Designing a minibinder for a redoxin domain-containing protein

The target is a redoxin domain-containing protein from unclassified Actinomycetota, possibly a single domain of it.

Target sequence: MGSTFGVGRQAPTFTLPATDGGTVSLSDYRGDWLPVLVFFVADDPRTLARLTAFSAAAEALWGLRGQLVGVAVAEPEDLRRVEESSGGLSFPLLSDADGRVSRSYSAFGGPGSEATPLAVVVDRSGKIVWSGRDDQATPMAVIAAFRDVVR

Starting binder, 79 residues: SEIFVKAFNALPEMAVGVYEVQKVLSDQLDAAEKKGPDGGEAKDLRAKLEVIKDIIKTIRAPMLTVLLGFIEYLDAQDN

Structure prediction before any mutation:
């Protein structure tokens, strides 16, 4: 899998540490459950508020058999602090400490606009069927897009 | 619709303010713990942070309600 990213293309694969000491792979979502990937940076108040809003989205998506997964360029211990600061999240956070996975999705890894939020919906064949960046990477946009996929 | 977006966005903006308060209290707690981790100031700040945590949980429920309503709205439009 190259670093090519885009709607209609296969989602770049990954296996990343979760905050609980285990790992999560994109291939774990091969059954009835479809992944929604949310990429983020920093733990400032605006980011925490966004994660809180996505925690609500994760609960709504669960009823549609969607599983939201957060990915950030951070060590697992930094992400555990994010979970504590948010009062707990309804979705797992994955540590992309070297930024390799985030760069393969063009989420982070370059200066400027590459540091902005990204949300991605992946279908049963592993193909990216929707992505949204910045003001398009919102809970409502993700829910609408995911619902269109599973209909 | 635009109405659901406006209704939903008010809640994350309020959450920004709550997290800003959390950051201020956390910085104050760090300073207080350096002086005396079992002192009254540190204990008071921990109690305030627990209230903030409860507020964060309280904000999340209405967000979910609006999102579930949005799904129902979309379902009605497709029929």

The site is mostly helical. It spans an alanine-rich stretch from Pro45 to Leu64, a patch around Ser86, and a stretch from Pro139 to Arg151. The binder meets it with helix 1 and helix 2.

All structures and outcomes here are computed, not measured. Each design is compared with the parent, the best design so far. Changes are always in the binder, and the residues they contact are the target's.

Binder Tyr19 lies against Pro45, Leu48, Ala49 and Ser86 and hydrogen-bonds to Thr52. Lys53 pairs with Glu84, Phe70 touches Met140 and Ala144, and Ile71 touches Ile143. Would Tyr19Arg/Lys53Leu/Phe70Tyr/Ile71Ala make the complex more or less stable?

Prediction: Far less stable, with no reliable placement of the binder. Nonpolar contact and a salt bridge are probably lost together, so no single change can be blamed.

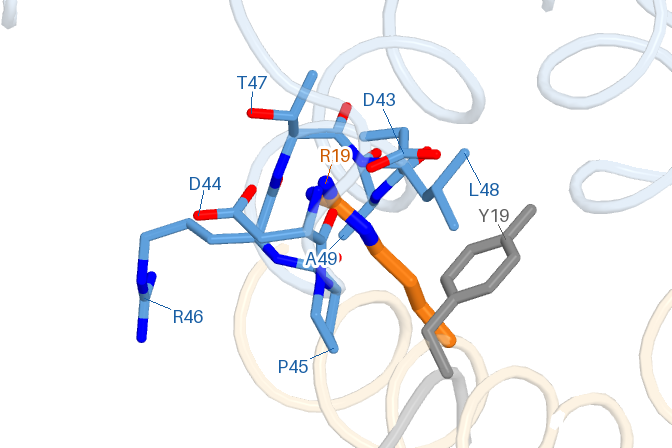
Tyr19Arg, laid onto the parent's pose near target Pro45, Leu48 and Ala49, with the old side chain gray, the new one orange and target residues blue. Throughout, dashed lines are the polar contacts of just the one model drawn; the description keeps to bonds found in a majority of the models.

On helix 2, binder Arg60 rests on Ser55 and Ala56, hydrogen-bonding to Ser55 and the Gly88 backbone. How does Arg60Trp affect binding?

Prediction: Very unfavourably. Tryptophan finds no lasting contact, and the binder shifts, taking its Ala15 and Val16 off target Ala49. A rigid ring probably cannot replace a flexible chain whose tip reaches polar partners.

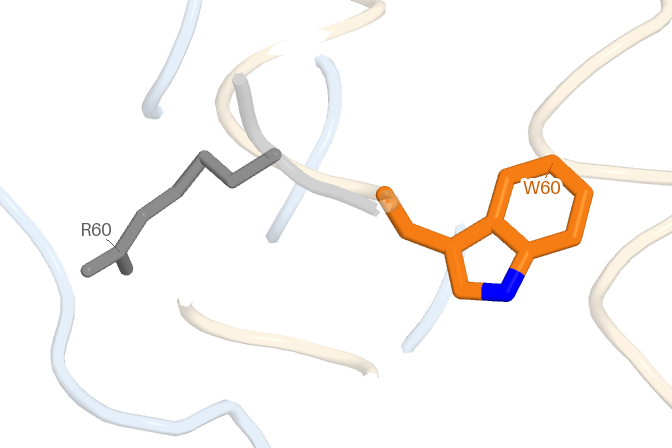
Arg60Trp, with the old binder laid onto the new pose and no target residues drawn.

Binder Phe8 touches Ala53, Pro139 and Met140, and Val16 touches Arg46 and Ala49, while Phe4 only grazes Met140 and Lys57 grazes Gly87. Does Phe4Leu/Phe8Leu/Val16Ala/Lys57Tyr favour or disfavour binding?

Prediction: It strongly disfavours binding, and the binder's position becomes uncertain. Shrinking several nonpolar side chains on helix 1 may leave too little surface against the target.

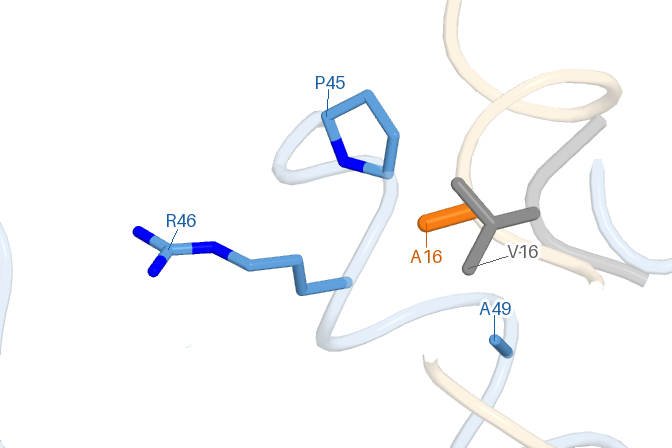
Val16Ala beside target Pro45, Arg46 and Ala49.

Binder Leu67 nestles among Ala56, Ala57, Pro139, Met140 and Ile143. Glu20 touches Pro45, Leu68 touches Ala60, and Leu74 meets Ala144 and Arg147. Does Glu20Ala/Leu67Asn/Leu68Ile/Leu74Met improve binding?

Prediction: No, binding declines sharply, and no convincing complex emerges. Polar asparagine in a greasy hollow is a likely culprit, though it is not tested alone.

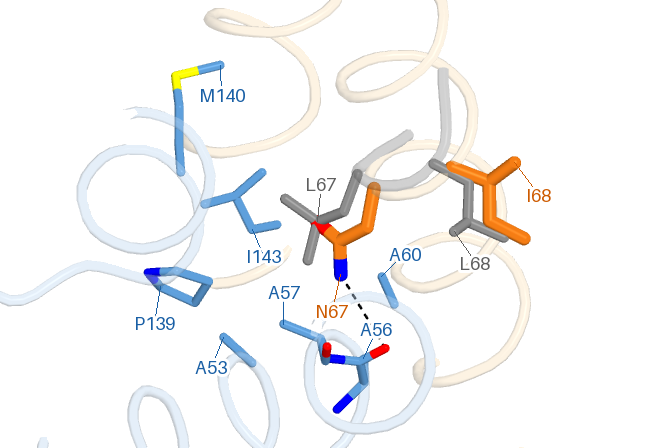
Leu67Asn/Leu68Ile near target Ala56, Ala60, Met140 and Ile143.

The ring of binder Tyr19 covers the surface around Leu48 and Ala49 while hydrogen-bonding to Thr52. What does Tyr19Asn alone do to the interaction?

Prediction: It loosens it greatly, leaving no dependable pose. Asparagine can form hydrogen bonds, but presumably lacks the reach and broad face that tyrosine supplies.

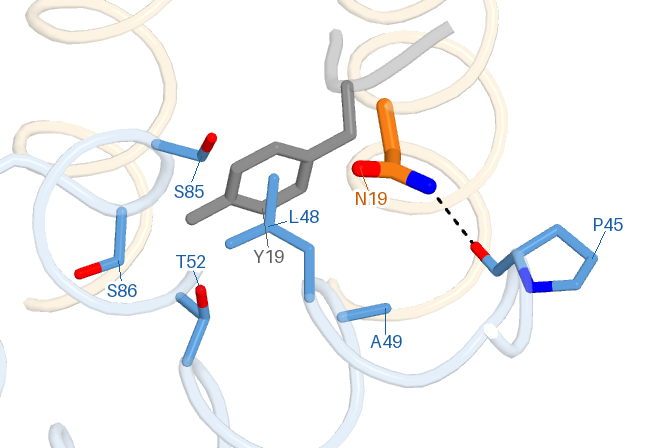
Tyr19Asn near target Pro45, Leu48, Ala49 and Thr52.

Binder Ala15 touches Ala49, Leu64 touches Glu59 and Ala60, Phe70 touches Met140 and Ala144, and Asp75 pairs with Arg147. Would Ala15Trp/Leu64Thr/Phe70Thr/Asp75Trp raise or lower stability?

Prediction: The complex is much less stable. Trp15 reaches Thr52, and Trp75 meets Arg147 and the target's Leu64, but the salt bridge is gone. Thr64 only brushes Ala56, and Thr70 keeps just Met140. These losses probably outweigh the added bulk.

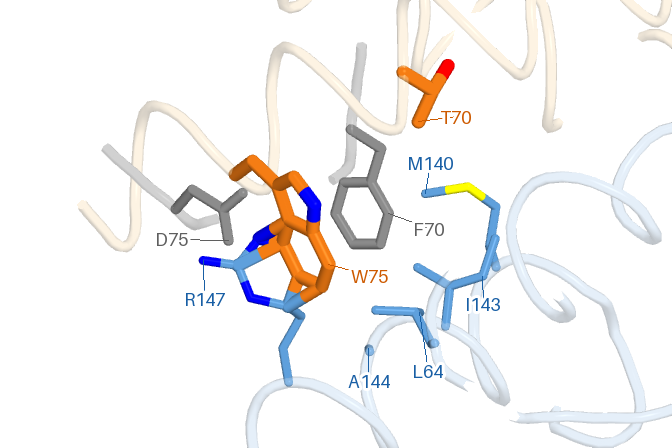
Asp75Trp/Phe70Thr near target Leu64, Met140, Ala144 and Arg147.

Binder Leu67 bridges the target's Ala56 and Met140 regions. What is the effect of Leu67Met?

Prediction: Unfavourable; binding suffers. Methionine touches the same residues, so the contacts do not explain the decline. Leucine's compact, branched shape may simply fit better.

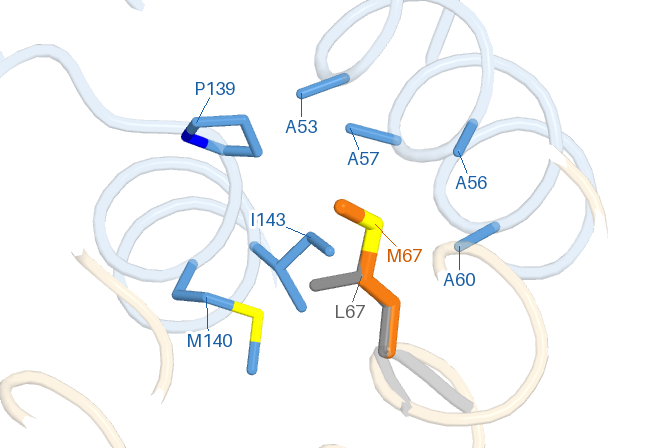
Leu67Met among target Ala56, Ala57, Pro139, Met140 and Ile143.

Binder Glu13 and Lys53 form salt bridges with Arg46 and Glu84, while Phe70 and Leu74 flank Ala144. Does Glu13Asp/Lys53Asn/Phe70Val/Leu74Gln help or hinder binding?

Prediction: It hinders binding severely, and the binder cannot be placed with confidence. Shorter or more polar side chains may weaken several parts of the interface at once.

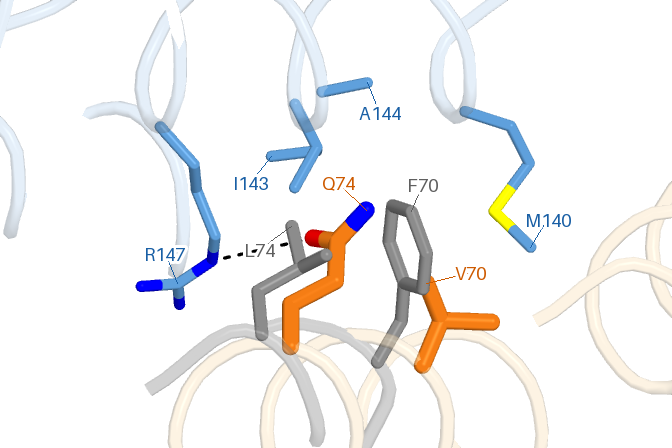
Leu74Gln/Phe70Val near target Met140, Ala144 and Arg147.

Binder Ala15 touches Ala49, Tyr19 and Arg60 hydrogen-bond to Thr52 and Ser55 respectively, and Asp78 pairs with Arg147 and Arg151. Does Ala15Met/Tyr19His/Arg60His/Asp78Glu bind better than the parent?

Prediction: No, far worse. Met15 still touches Ala49, and the histidines keep some packing but lose the hydrogen bonds. Glu78 gives up the salt bridges and sits near the like-charged Asp148. Any of these losses could contribute.

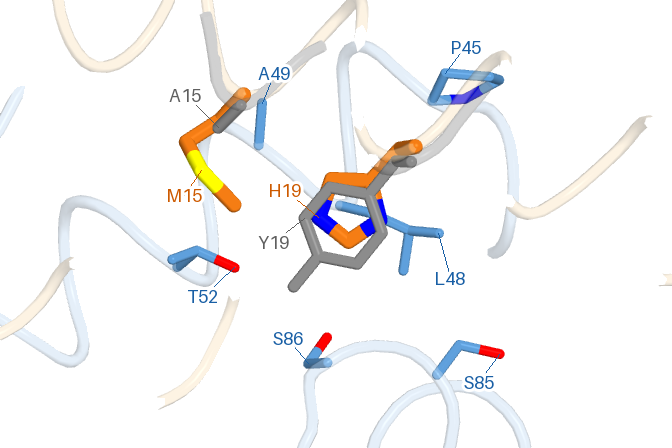
Tyr19His/Ala15Met near target Pro45, Leu48, Ala49 and Thr52.

The methyl group of binder Ala15 touches only Ala49. What does Ala15Leu do to the interaction?

Prediction: It tightens it, and this design becomes the parent. Leucine reaches Thr52 as well, probably filling spare room, and binder Tyr19 and Arg60 gain hydrogen bonds to the Ser86 backbone. Tryptophan and methionine appeared here only alongside other changes, so their own merits remain unknown.

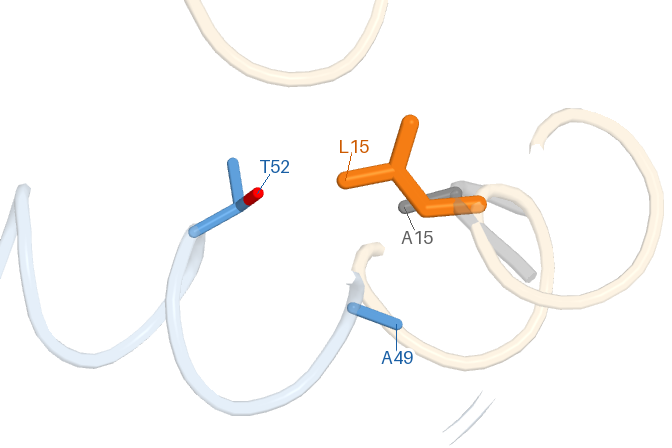
Ala15Leu beside target Ala49 and Thr52.

In this parent, binder Lys53 has no persistent partner. Would Lys53Gln make the complex more or less stable?

Prediction: About equally stable, so the parent stays. Glutamine hydrogen-bonds to the backbone of Ser85 and Gly87, but such bonds may do little more than replace those made with water.

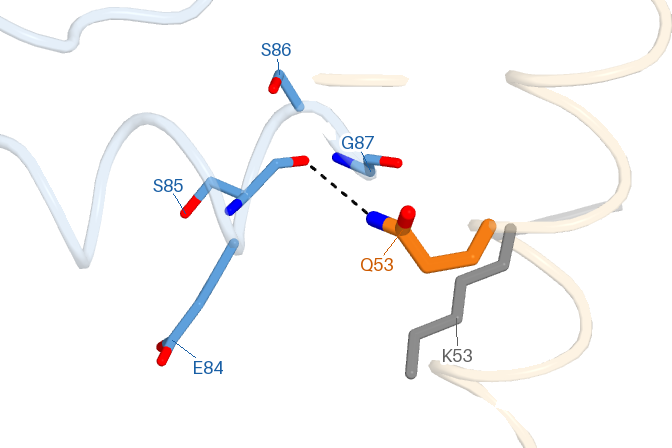
Lys53Gln near target Glu84, Ser85, Ser86 and Gly87.

Binder Ile71 rests against Ile143. How does Ile71Leu affect binding?

Prediction: Very unfavourably. Leucine still touches Ile143, but binder Leu64 and Leu68 both come away from target Ala60. Moving the side chain's branch point may disturb how helix 2 sits.

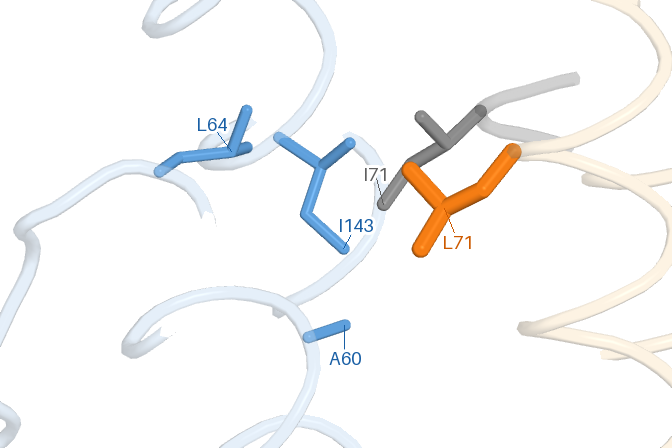
Ile71Leu near target Ala60, Leu64 and Ile143.

Binder Glu13 pairs with Arg46, Leu67 sits between Ala56 and Met140, Leu68 touches Ala60, and Leu74 meets Ala144 and Arg147. Does Glu13Lys/Leu67Glu/Leu68Ile/Leu74Ile favour or disfavour binding?

Prediction: It strongly disfavours binding. Lys13 and Ile68 lose their partners, Glu67 keeps only Ala56 and Ala57, and Ile74 only Arg147. Reversing a paired charge and putting an acid in a nonpolar hollow are both plausible causes.

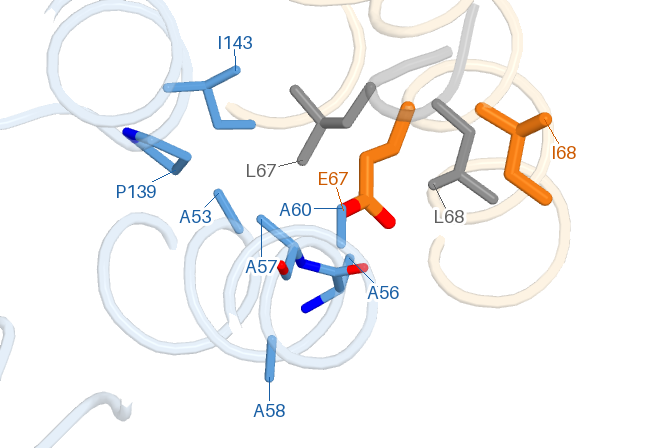
Leu67Glu/Leu68Ile near target Ala56, Ala57, Ala60 and Ile143.

Binder Val5 touches Met140, Pro12 touches Ala49 and Ala53, and Lys53 is unpaired. Arg60 rests on Thr52 and hydrogen-bonds to Ser55 and the Ser86 and Gly88 backbone. Does Val5Lys/Pro12Glu/Lys53Gln/Arg60Lys improve binding?

Prediction: Yes, and all four changes pass into the new parent. Glu12 forms a salt bridge with Arg50, while Lys60 forms one with Glu59 and hydrogen-bonds to Ser55 and Ser90. Lys5 stays on Met140, and Gln53 bonds to the Ser85 and Gly87 backbone. The new charge pairs may explain the gain, though neither is tested separately.

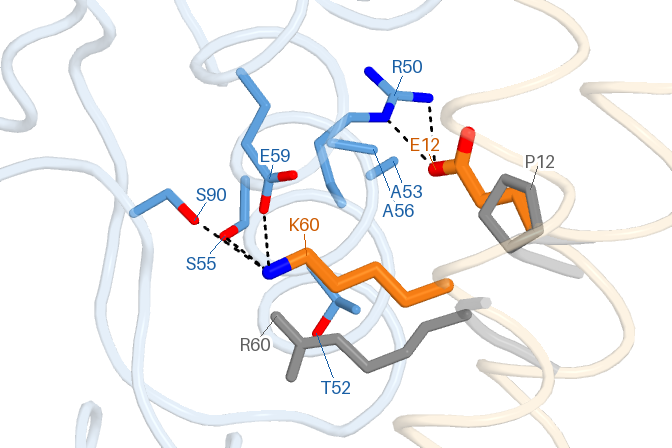
Arg60Lys/Pro12Glu near target Arg50, Ser55, Glu59 and Ser90.

Binder Leu64 now lies on Ala56, Glu59 and Ala60. What does Leu64Tyr do to the interaction?

Prediction: Nothing notable, and the parent is kept. Tyrosine retains Glu59 and Ala60, although binder Leu68 slips off Ala60. There seems to be room for a ring, but no reward.

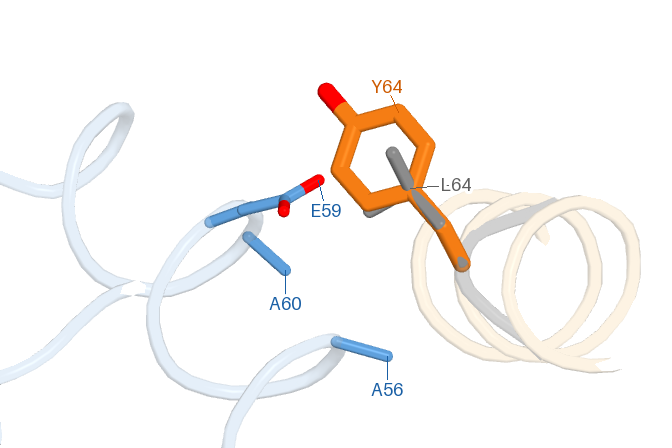
Leu64Tyr beside target Ala56, Glu59 and Ala60.

Binder Phe8 touches Ala53, Pro139 and Met140, Glu13 pairs with Arg46, Lys23 touches Pro45, and Gln53 bonds to the Ser85 and Gly87 backbone. Would Phe8His/Glu13Gln/Lys23Arg/Gln53Arg raise or lower stability?

Prediction: The complex is less stable. Arg23 keeps Pro45, but His8 loses Ala53, Gln13 has no partner and Arg53 merely skims Gly87. Binder Glu12 also parts from Arg50, so weaker charge pairing along helix 1 may contribute.

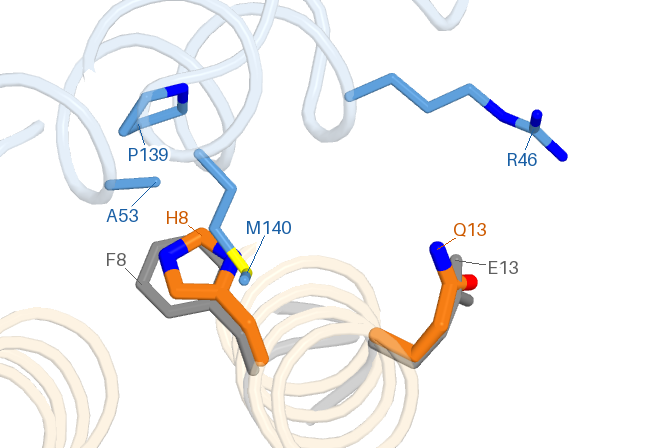
Phe8His/Glu13Gln near target Arg46, Ala53, Pro139 and Met140.

Binder Phe70 covers Met140, Ile143 and Ala144. What is the effect of Phe70Leu?

Prediction: Neutral; binding is essentially unaltered, and the parent stands. Leucine keeps only Met140, which suggests that the ring's wider coverage is dispensable here.

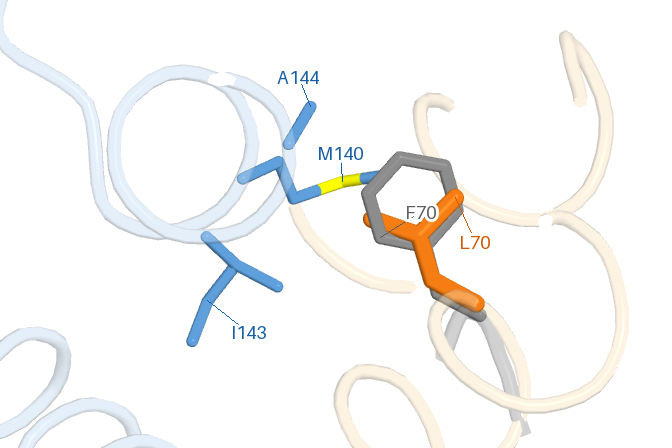
Phe70Leu beside target Met140, Ile143 and Ala144.

The best design overall carries Val5Lys/Pro12Glu/Ala15Leu/Lys53Gln/Arg60Lys. It is predicted to bind far better than the starting binder, with a confidently modelled interface.

Final sequence: SEIFKKAFNALEEMLVGVYEVQKVLSDQLDAAEKKGPDGGEAKDLRAKLEVIQDIIKTIKAPMLTVLLGFIEYLDAQDN

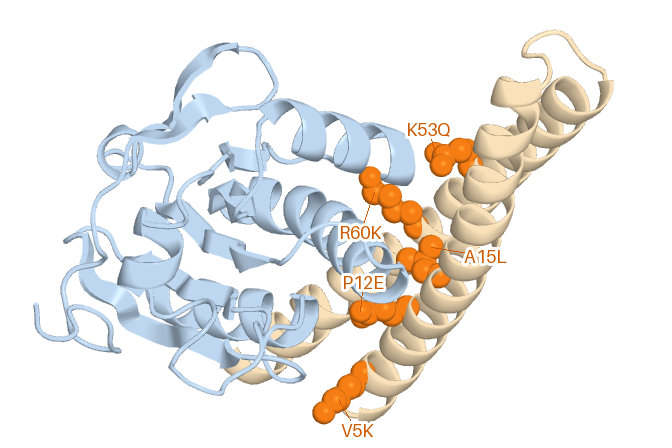
The final complex, with the target pale blue, the binder pale orange and side chains that differ from the start as orange spheres.

What does this target want from a binder? The predictions favour closely fitted nonpolar side chains on its alanine-rich surface. On helix 1, that means Leu15 against target Ala49 and Thr52, and Tyr19 with its ring and hydrogen bond. On helix 2, it means Leu67 in the hollow by target Ala56 and Met140, and Ile71 against target Ile143. Binder Phe8 also looks worth keeping, though it is never changed alone.

Around this core, the predictions favour matched charges, on evidence mostly from grouped changes: binder Glu12 and Glu13 facing target Arg50 and Arg46, Asp75 and Asp78 facing the target's Arg147 and Arg151 patch, and a flexible Lys60 reaching target Ser55 and Glu59. Binder positions 53, 64 and 70 tolerate glutamine, tyrosine and leucine respectively. Avoid a small polar residue at 19, a bulky ring at 60 and polar groups at 67. Even the conservative Leu67Met and Ile71Leu are predicted to weaken binding.